# Replacements in an antibody Fv directed at Bacillus subtilis YaaL

The binder covered a largely helical surface of YaaL, an uncharacterized protein from Bacillus subtilis, where aromatic and aliphatic side chains lay among lysines and arginines.

Target sequence: MGFLRKKTLRREFDEKLTEQLFKQKEEWNRQKKLVEKSLEPSAEVLYELKVAEAKYFFYLREAKQRNLKISRWK

Starting Fv: VH: QVELVQSGAEVKKPGESLKISCKGSGYLSSFYSIGWVRQAPGKGLEWMGEIGLYDLEIEYSPSFQGQVTISADKSISTAYLQWSSLKASDTAMYYCARKPFDSSTVEYWGQGTLVTVSS VL: DIALTQPASVSGSPGQSITISCTGTSSDVGDFNDVSWYQQHPGKAPKLMIYEDSKRPSGVSNRFSGSKSGNTASLTISGLQAEDEADYYCSSYGSGNNPVVFGGGTKLTVL

Here is the predicted structure of the unmutated complex.
């Protein structure tokens, strides 16, 4: 019972991590489109893009370290 | 147009060191990795590992961990593959490969560097 | 990680269609994803022909098509031509530190 509960909590955490990864990829794509549509994006807009990129890469590195199936979020 | 240009063919003896290079254009988009692929004579393709261009972090496939060193110099858009002590079994064609970091698709390949290790 | 099985060789005559199979032989059906196909002529670098199971990059002839069903992907070449004679490799996602797993390759001979 204890090891089954531990395995269940790990699975739920991995599923949430995968959901966050997908969410951050969508936010990063949204920020890229905002920059692409600007003639001269402000420093603030470029900074927000860098933040979105960093968040996506953070979750991506975590998912890879945990050996999650990255291809599923495509 | 994306191009990956590799250093020239090498003829080496066992025990010698070697560093080969892959210079690319279009590295300005940081969400690619540069990987290395081995193809032994008459054999198939094997993924060796990659370096992510966003953070310069390296990931080796398990079969190649500790066997080679992957590195990059982002300022000159160049990735490297190196051996501290070559073996005859390292004789192969080595390709660099550009892949989106979050994908398994190799979009662009270098022309290959033939490494021959013999006594 | 997933292992990918391809036939060692296939052959066809000019103008025919041929199909090359790639079968994932792993513990999990959901692991066979992000399939790509590469063409390699002797002494040349591989070239991407199909990605994301069935998408064709710009500049690749529409004679090349990819499909996937269950644990088997297929590359179909219609209107076979002499220049199609090459080795063909499939690939799939493996794991975080081994993201590109190749099949063993298939030698296509045009007779």
């Amino acid at each position: 019972m204890g090891f089954l509960r531990k395995k269940t909590l790990r699975r739920e955490f991995d599923e949430k991590l995968t959901e966050q990864l997908f969410k951050q990829k969508e936010e990063w794509n949204r920020q890229k489109k905002l920059v692409e549509k600007s003639l001269e994006p402000s420093a603030e807009v470029l900074y927000e893009l860098k933040v979105a990129e960093a968040k996506y890469f953070f979750y991506l590195r975590e998912a890879k370290q945990r050996n999650l199936k990255i291809s599923r979020w495509k | 147009q994306v191009e990956l240009v590799q250093s020239g063919a090498e003829v080496k003896k066992p025990g010698e060191s070697l560093k080969i290079s892959c210079k690319g254009s279009g590295y300005l988009s940081s969400f690619y990795s540069i990987g290395w692929v081995r193809q032994a004579p008459g054999k198939g393709l094997e993924w060796m590992g990659e370096i992510g261009l966003y953070d310069l972090e390296i990931e080796y496939s398990p079969s190649f961990q500790g066997q080679v060193t992957i590195s990059a110099d982002k300022s000159i858009s160049t990735a490297y593959l190196q051996w501290s002590s070559l073996k005859a079994s390292d004789t192969a064609m080595y390709y660099c490969a550009r892949k989106p970091f979050d994908s398994s698709t190799v979009e662009y390949w270098g022309q290959g560097t033939l490494v021959t290790v013999s006594s | 990680d997933i292992a990918l099985t391809q036939p060692a060789s296939v052959s066809g005559s000019p103008g025919q269609s041929i199909t090359i199979s790639c079968t994932g032989t792993s513990s999990d059906v959901g692991d066979f994803n992000d399939v790509s196909w590469y063409q390699q002529h002797p002494g040349k670098a591989p070239k991407l022909m199909i990605y994301e199971d069935s998408k064709r990059p710009s500049g690749v002839s529409n004679r090349f098509s990819g499909s996937k069903s269950g644990n088997t992907a297929s590359l179909t070449i219609s209107g076979l031509q002499a220049e199609d004679e090459a080795d063909y490799y499939c690939s799939s996602y493996g794991s975080g530190n081994n993201p590109v797993v190749f099949g063993g390759g298939t030698k296509l001979t045009v007779l």

All structures were computed, and every effect on binding was judged from a prediction model's assessment of the interface, not measured. Binder residues carry the prefix H: (heavy chain) or L: (light chain), and target residues have none. Numbering runs sequentially along each chain.

At the start, H:F31, H:Y54 and H:F101 surrounded target F57. Acidic binder residues paired with K25, R61, K64 and K69, while CDR-L3 followed the loop around L68.

## Trial 1: H:D102Y

Predicted affinity decreased with H:D102Y. The CDR-H3 aspartate had formed a salt bridge with K25, hydrogen-bonded to Y56 and touched L60. The variant could not be placed reliably, but tyrosine presumably sacrificed the charge pairing while adding bulk.

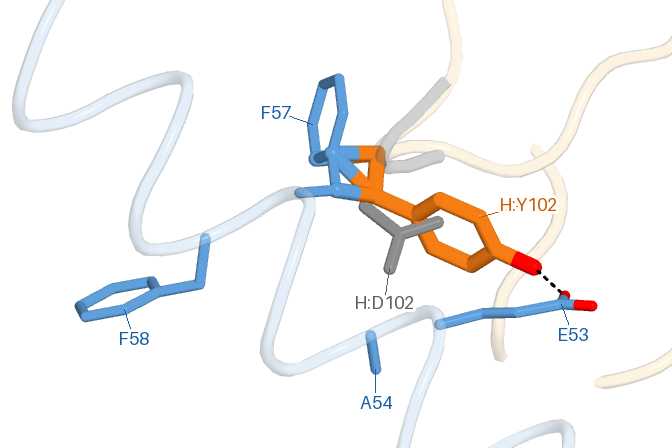
H:D102Y, with the old binder overlaid on the new pose, shows the old side chain in gray, the new in orange, and target E53, A54, F57 and F58 in blue. Each close-up shows one of several predicted models, with close polar atoms joined by dashes; the text counts only contacts that most of the models share.

## Trial 2: L:N33D

L:N33D left computed binding essentially unchanged. In CDR-L1, aspartate rested against S71, which asparagine had only grazed, and the L:G30 backbone gained a hydrogen bond to K69. Despite these additions, the starting design remained the baseline.

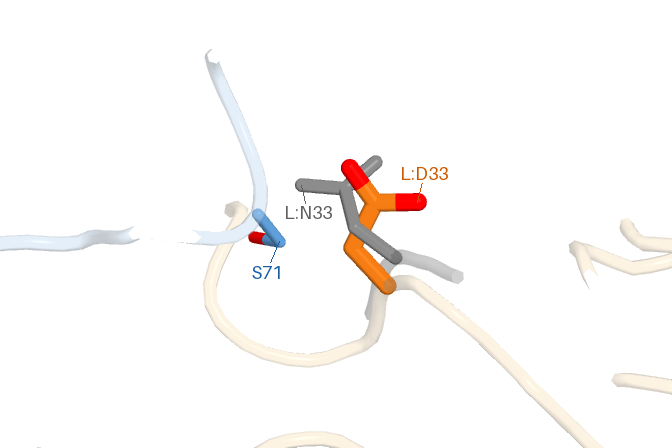
L:N33D is shown beside target S71.

## Trial 3: H:E57Y

H:E57Y was level with the baseline by the score and was not kept. The CDR-H2 glutamate had lain against R61 without a salt bridge, so its charge may have mattered little. The new pose was too uncertain to assign contacts to tyrosine.

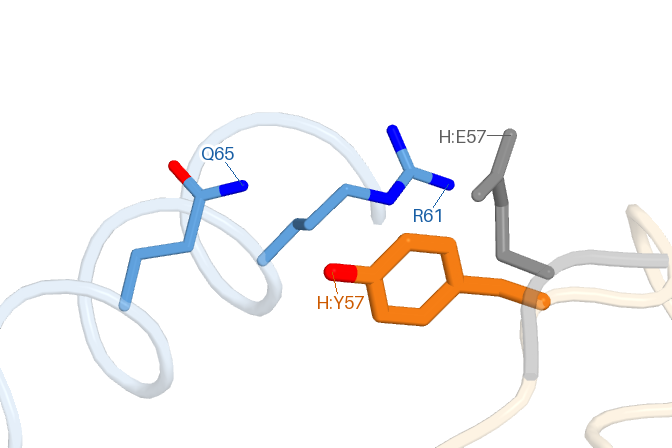
H:E57Y is shown with target R61 and Q65.

## Trial 4: H:Y54F + H:F101L + H:D102E

Computed binding went down with H:Y54F + H:F101L + H:D102E. Previously, H:Y54 had contacted F57, H:F101 had spanned F57, L60, R61 and K64, and H:D102 had paired with K25. No dependable pose emerged, and the effects of a lost hydroxyl, a smaller hydrophobe and a longer acid could not be separated.

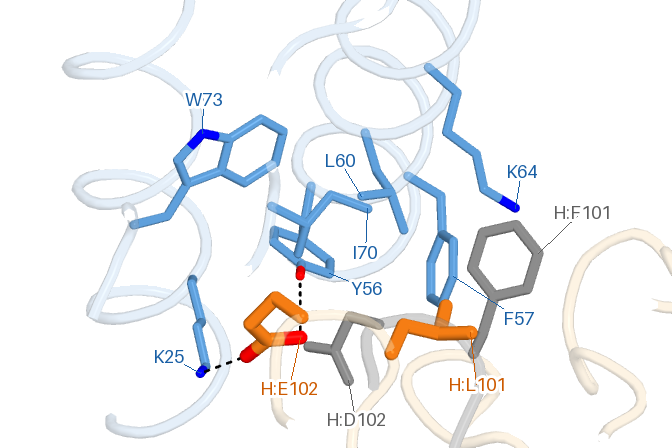
H:D102E and H:F101L appear among target K25, Y56, F57, L60, K64, I70 and W73.

## Trial 5: L:G96Y

Predicted affinity held steady with L:G96Y. The CDR-L3 glycine's backbone hydrogen bonds to K64 and N67 gave way to tyrosine packing against the same residues. Elsewhere, heavy-chain packing shifted and H:E59 lost its salt bridge to R61. Gains and losses may have cancelled, and glycine stayed.

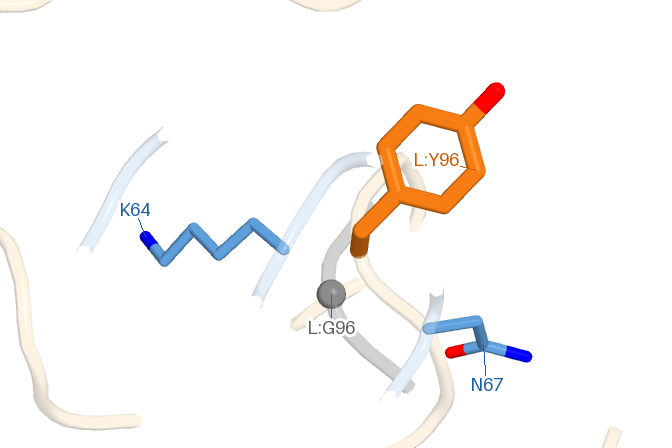
L:G96Y is shown with target K64 and N67.

## Trial 6: H:D55W

H:D55W was inferior by the score. The CDR-H2 aspartate had touched F57 and formed a salt bridge with R61. Tryptophan's placement was uncertain, but a bulky neutral ring could not reproduce that ion pair, which plausibly explained the decline.

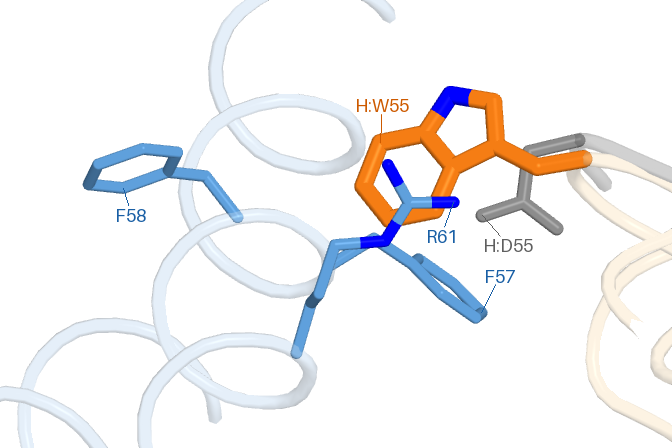
H:D55W is shown near target F57, F58 and R61.

## Trial 7: H:E50D

H:E50D made no appreciable difference to predicted affinity. The CDR-H2 glutamate had only just reached K64, and the shorter aspartate made no lasting contact. H:F31 traded E53 for Y56 and L60, and H:Y54 gained A54. The contact with K64 appeared dispensable, and the baseline stood.

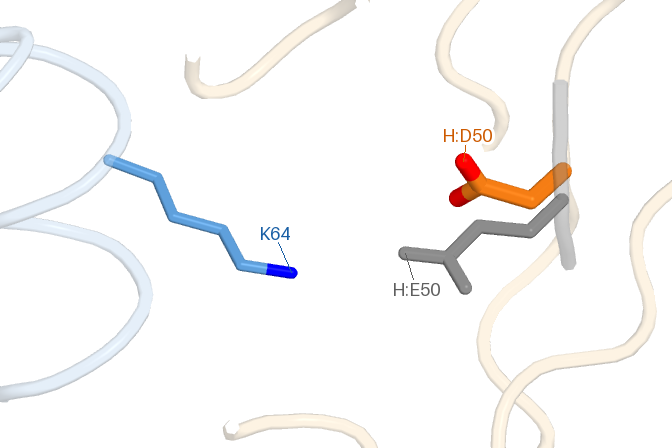
H:E50D is shown with target K64.

## Trial 8: H:E57Y + H:F101V + L:G30E

Predicted affinity increased with H:E57Y + H:F101V + L:G30E, which became the baseline. H:Y57 lay against R61, as glutamate had. H:V101 kept the hydrophobic contacts with F57 and L60 but no longer reached R61 or K64. Neither residue at L:30 engaged the target steadily. The H:E59 salt bridge to R61 disappeared, as did packing of H:F31 on E53 and H:D102 on L60.

These contacts did not explain the gain. H:E57Y alone had been neutral, suggesting a role for the other replacements or for the combination.

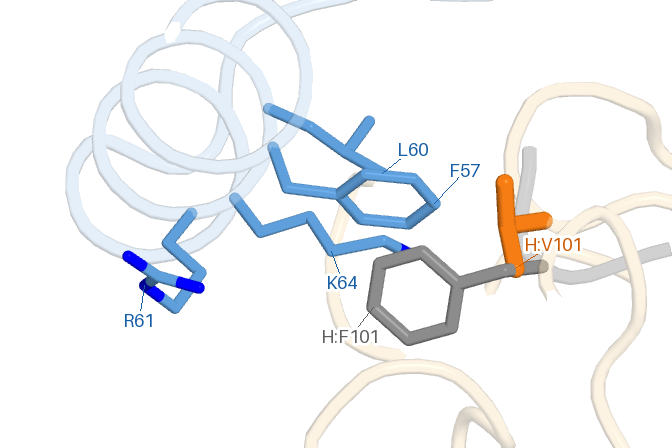
H:F101V is shown with target F57, L60, R61 and K64.

## Trial 9: L:N33H

With L:N33H, computed binding matched the new baseline. Asparagine had brushed S71 and R72, whereas histidine settled against R72. H:F31 also gained E53 and F57, and H:Y57 reached Q65. The extra packing brought no evident benefit, and asparagine stayed.

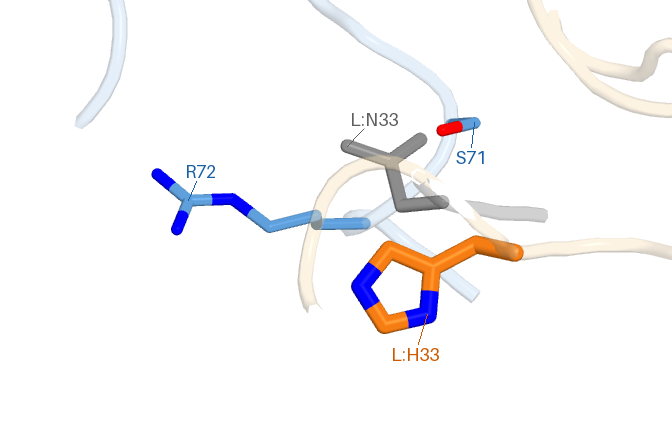
L:N33H is shown beside target S71 and R72.

## Trial 10: L:N33W

L:N33W left predicted affinity about the same and was not retained. Reaching much further than asparagine, tryptophan covered S71 through K74 and hydrogen-bonded to the S71 backbone. However, L:Y93 lost its packing on K69, I70 and S71, so one aromatic group may simply have taken over from another.

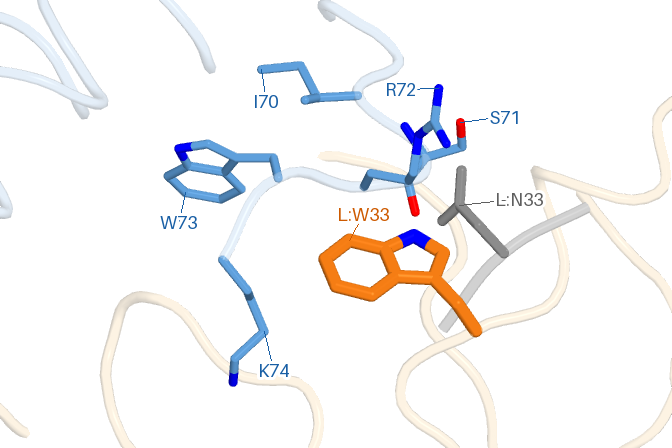
L:N33W is shown along target I70, S71, R72, W73 and K74.

## Trial 11: H:Y54V + L:E30Y + L:D34Q

Predicted affinity was lower with H:Y54V + L:E30Y + L:D34Q. In the baseline, H:Y54 lay against E53 and F57, L:D34 touched S71, and L:E30 had no stable partner. The variant lacked a reliable pose. Losing the CDR-H2 ring or removing negative charge near a basic surface could each have contributed.

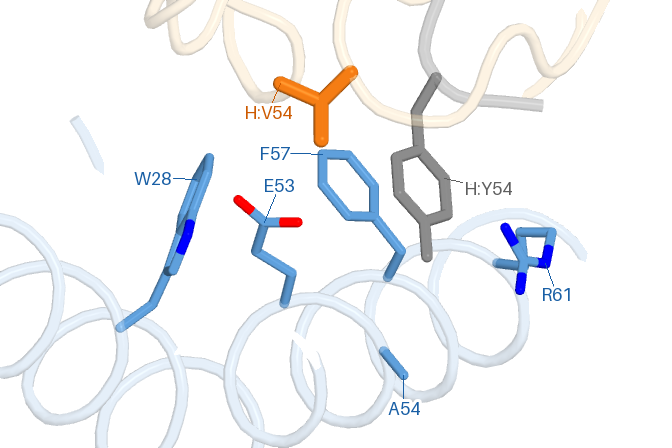
H:Y54V is shown with target W28, E53, A54, F57 and R61.

## Trial 12: H:F31K + L:D31E + L:G96H

H:F31K + L:D31E + L:G96H tied with the baseline by the score, and none was kept. In CDR-H1, lysine preserved phenylalanine's contact with W28 but put positive charge near K32. L:E31 lost aspartate's salt bridge to K69. L:H96 hydrogen-bonded to K64 and N67, as glycine had, and added packing, while H:D102 gained a salt bridge to K74. These effects may have offset each other.

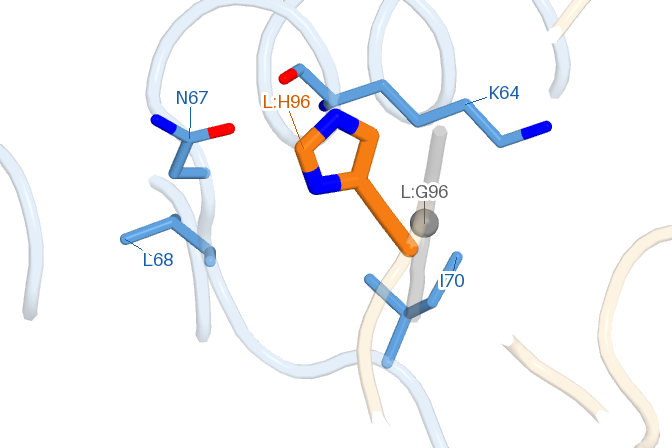
L:G96H is shown with target K64, N67, L68 and I70.

## Trial 13: H:F31A + H:Y57R + H:V101I

Computed binding scarcely moved with H:F31A + H:Y57R + H:V101I, leaving the baseline in place. Alanine nearly lost contact with W28, and arginine kept the packing against R61 at the cost of neighbouring like charges. Isoleucine retained F57 and L60 and added K64. New salt bridges, from H:E59 to R61 and L:D31 to R72, perhaps compensated.

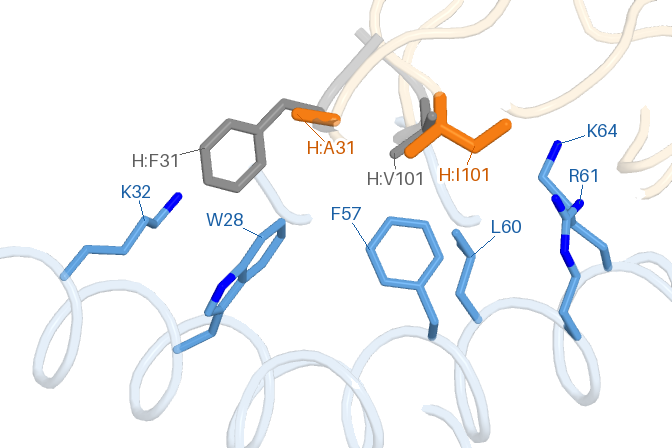
H:V101I and H:F31A appear with target W28, K32, F57, L60, R61 and K64.

## Trial 14: H:F31D

Predicted affinity was slightly higher with H:F31D, which was carried forward. Aspartate still touched W28 and added a salt bridge to K32, the likely source of the small gain. Together with the lysine and alanine combinations, this suggested that the position did not require a ring.

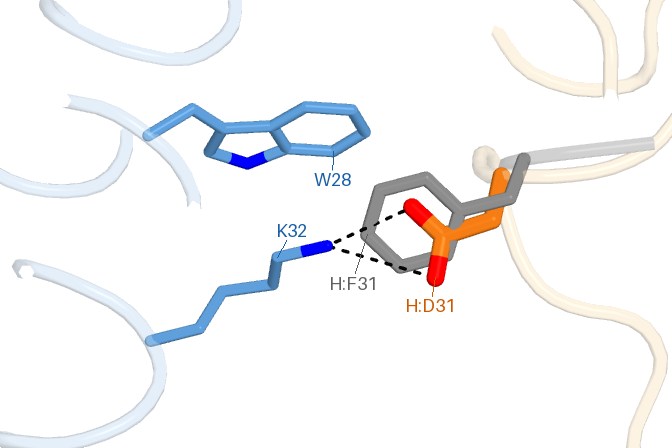
H:F31D is shown with target W28 and K32.

## Trial 15: H:G52F

Computed binding went up sharply with H:G52F, which joined the baseline. The CDR-H2 glycine had made no persistent contact, and phenylalanine only skimmed F57, R61 and K64. L:N33 gained packing on I70, while L:Y93 lost its hydrogen bond to the L68 backbone. The ring may have filled space or steadied the loop, but such light contacts did not account for so large an effect.

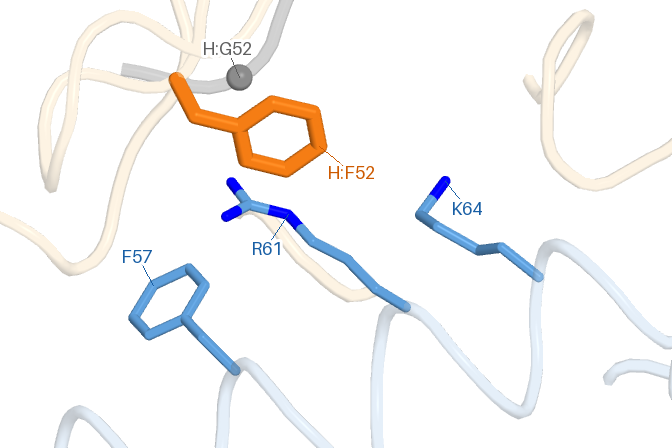
H:G52F is shown with target F57, R61 and K64.

## H:F31D + H:G52F + H:E57Y + H:F101V + L:G30E

The best design combined these replacements. It was far superior to the start by the score, although its interface was predicted with only moderate confidence.

Final Fv: VH: QVELVQSGAEVKKPGESLKISCKGSGYLSSDYSIGWVRQAPGKGLEWMGEIFLYDLYIEYSPSFQGQVTISADKSISTAYLQWSSLKASDTAMYYCARKPVDSSTVEYWGQGTLVTVSS VL: DIALTQPASVSGSPGQSITISCTGTSSDVEDFNDVSWYQQHPGKAPKLMIYEDSKRPSGVSNRFSGSKSGNTASLTISGLQAEDEADYYCSSYGSGNNPVVFGGGTKLTVL

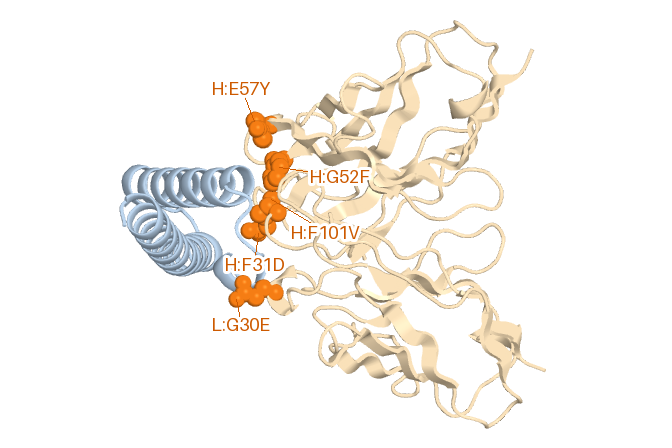
The final complex shows the target in pale blue, the binder in pale orange, and side chains differing from the start as orange spheres.

The predictions favored a hydrophobic centre bordered by acids. At the centre, H:Y54 and H:V101 covered F57, with the valine also meeting L60, and H:Y57 lay against R61. Phenylalanine at H:52 gave the clearest individual benefit. Around them, H:D31, H:D55, H:E59, H:D102 and L:D34 paired with K32, R61, K64, K25 and K74, respectively. L:Y93 covered I70 and W73, and the L:G96 backbone engaged K64 and N67.

The predictions argued against exchanging H:D55 or H:D102 for large aromatics. They also counselled caution at H:Y54, although it was replaced only in combinations. Extra bulk at L:33 or L:96 added local contacts without raising predicted affinity.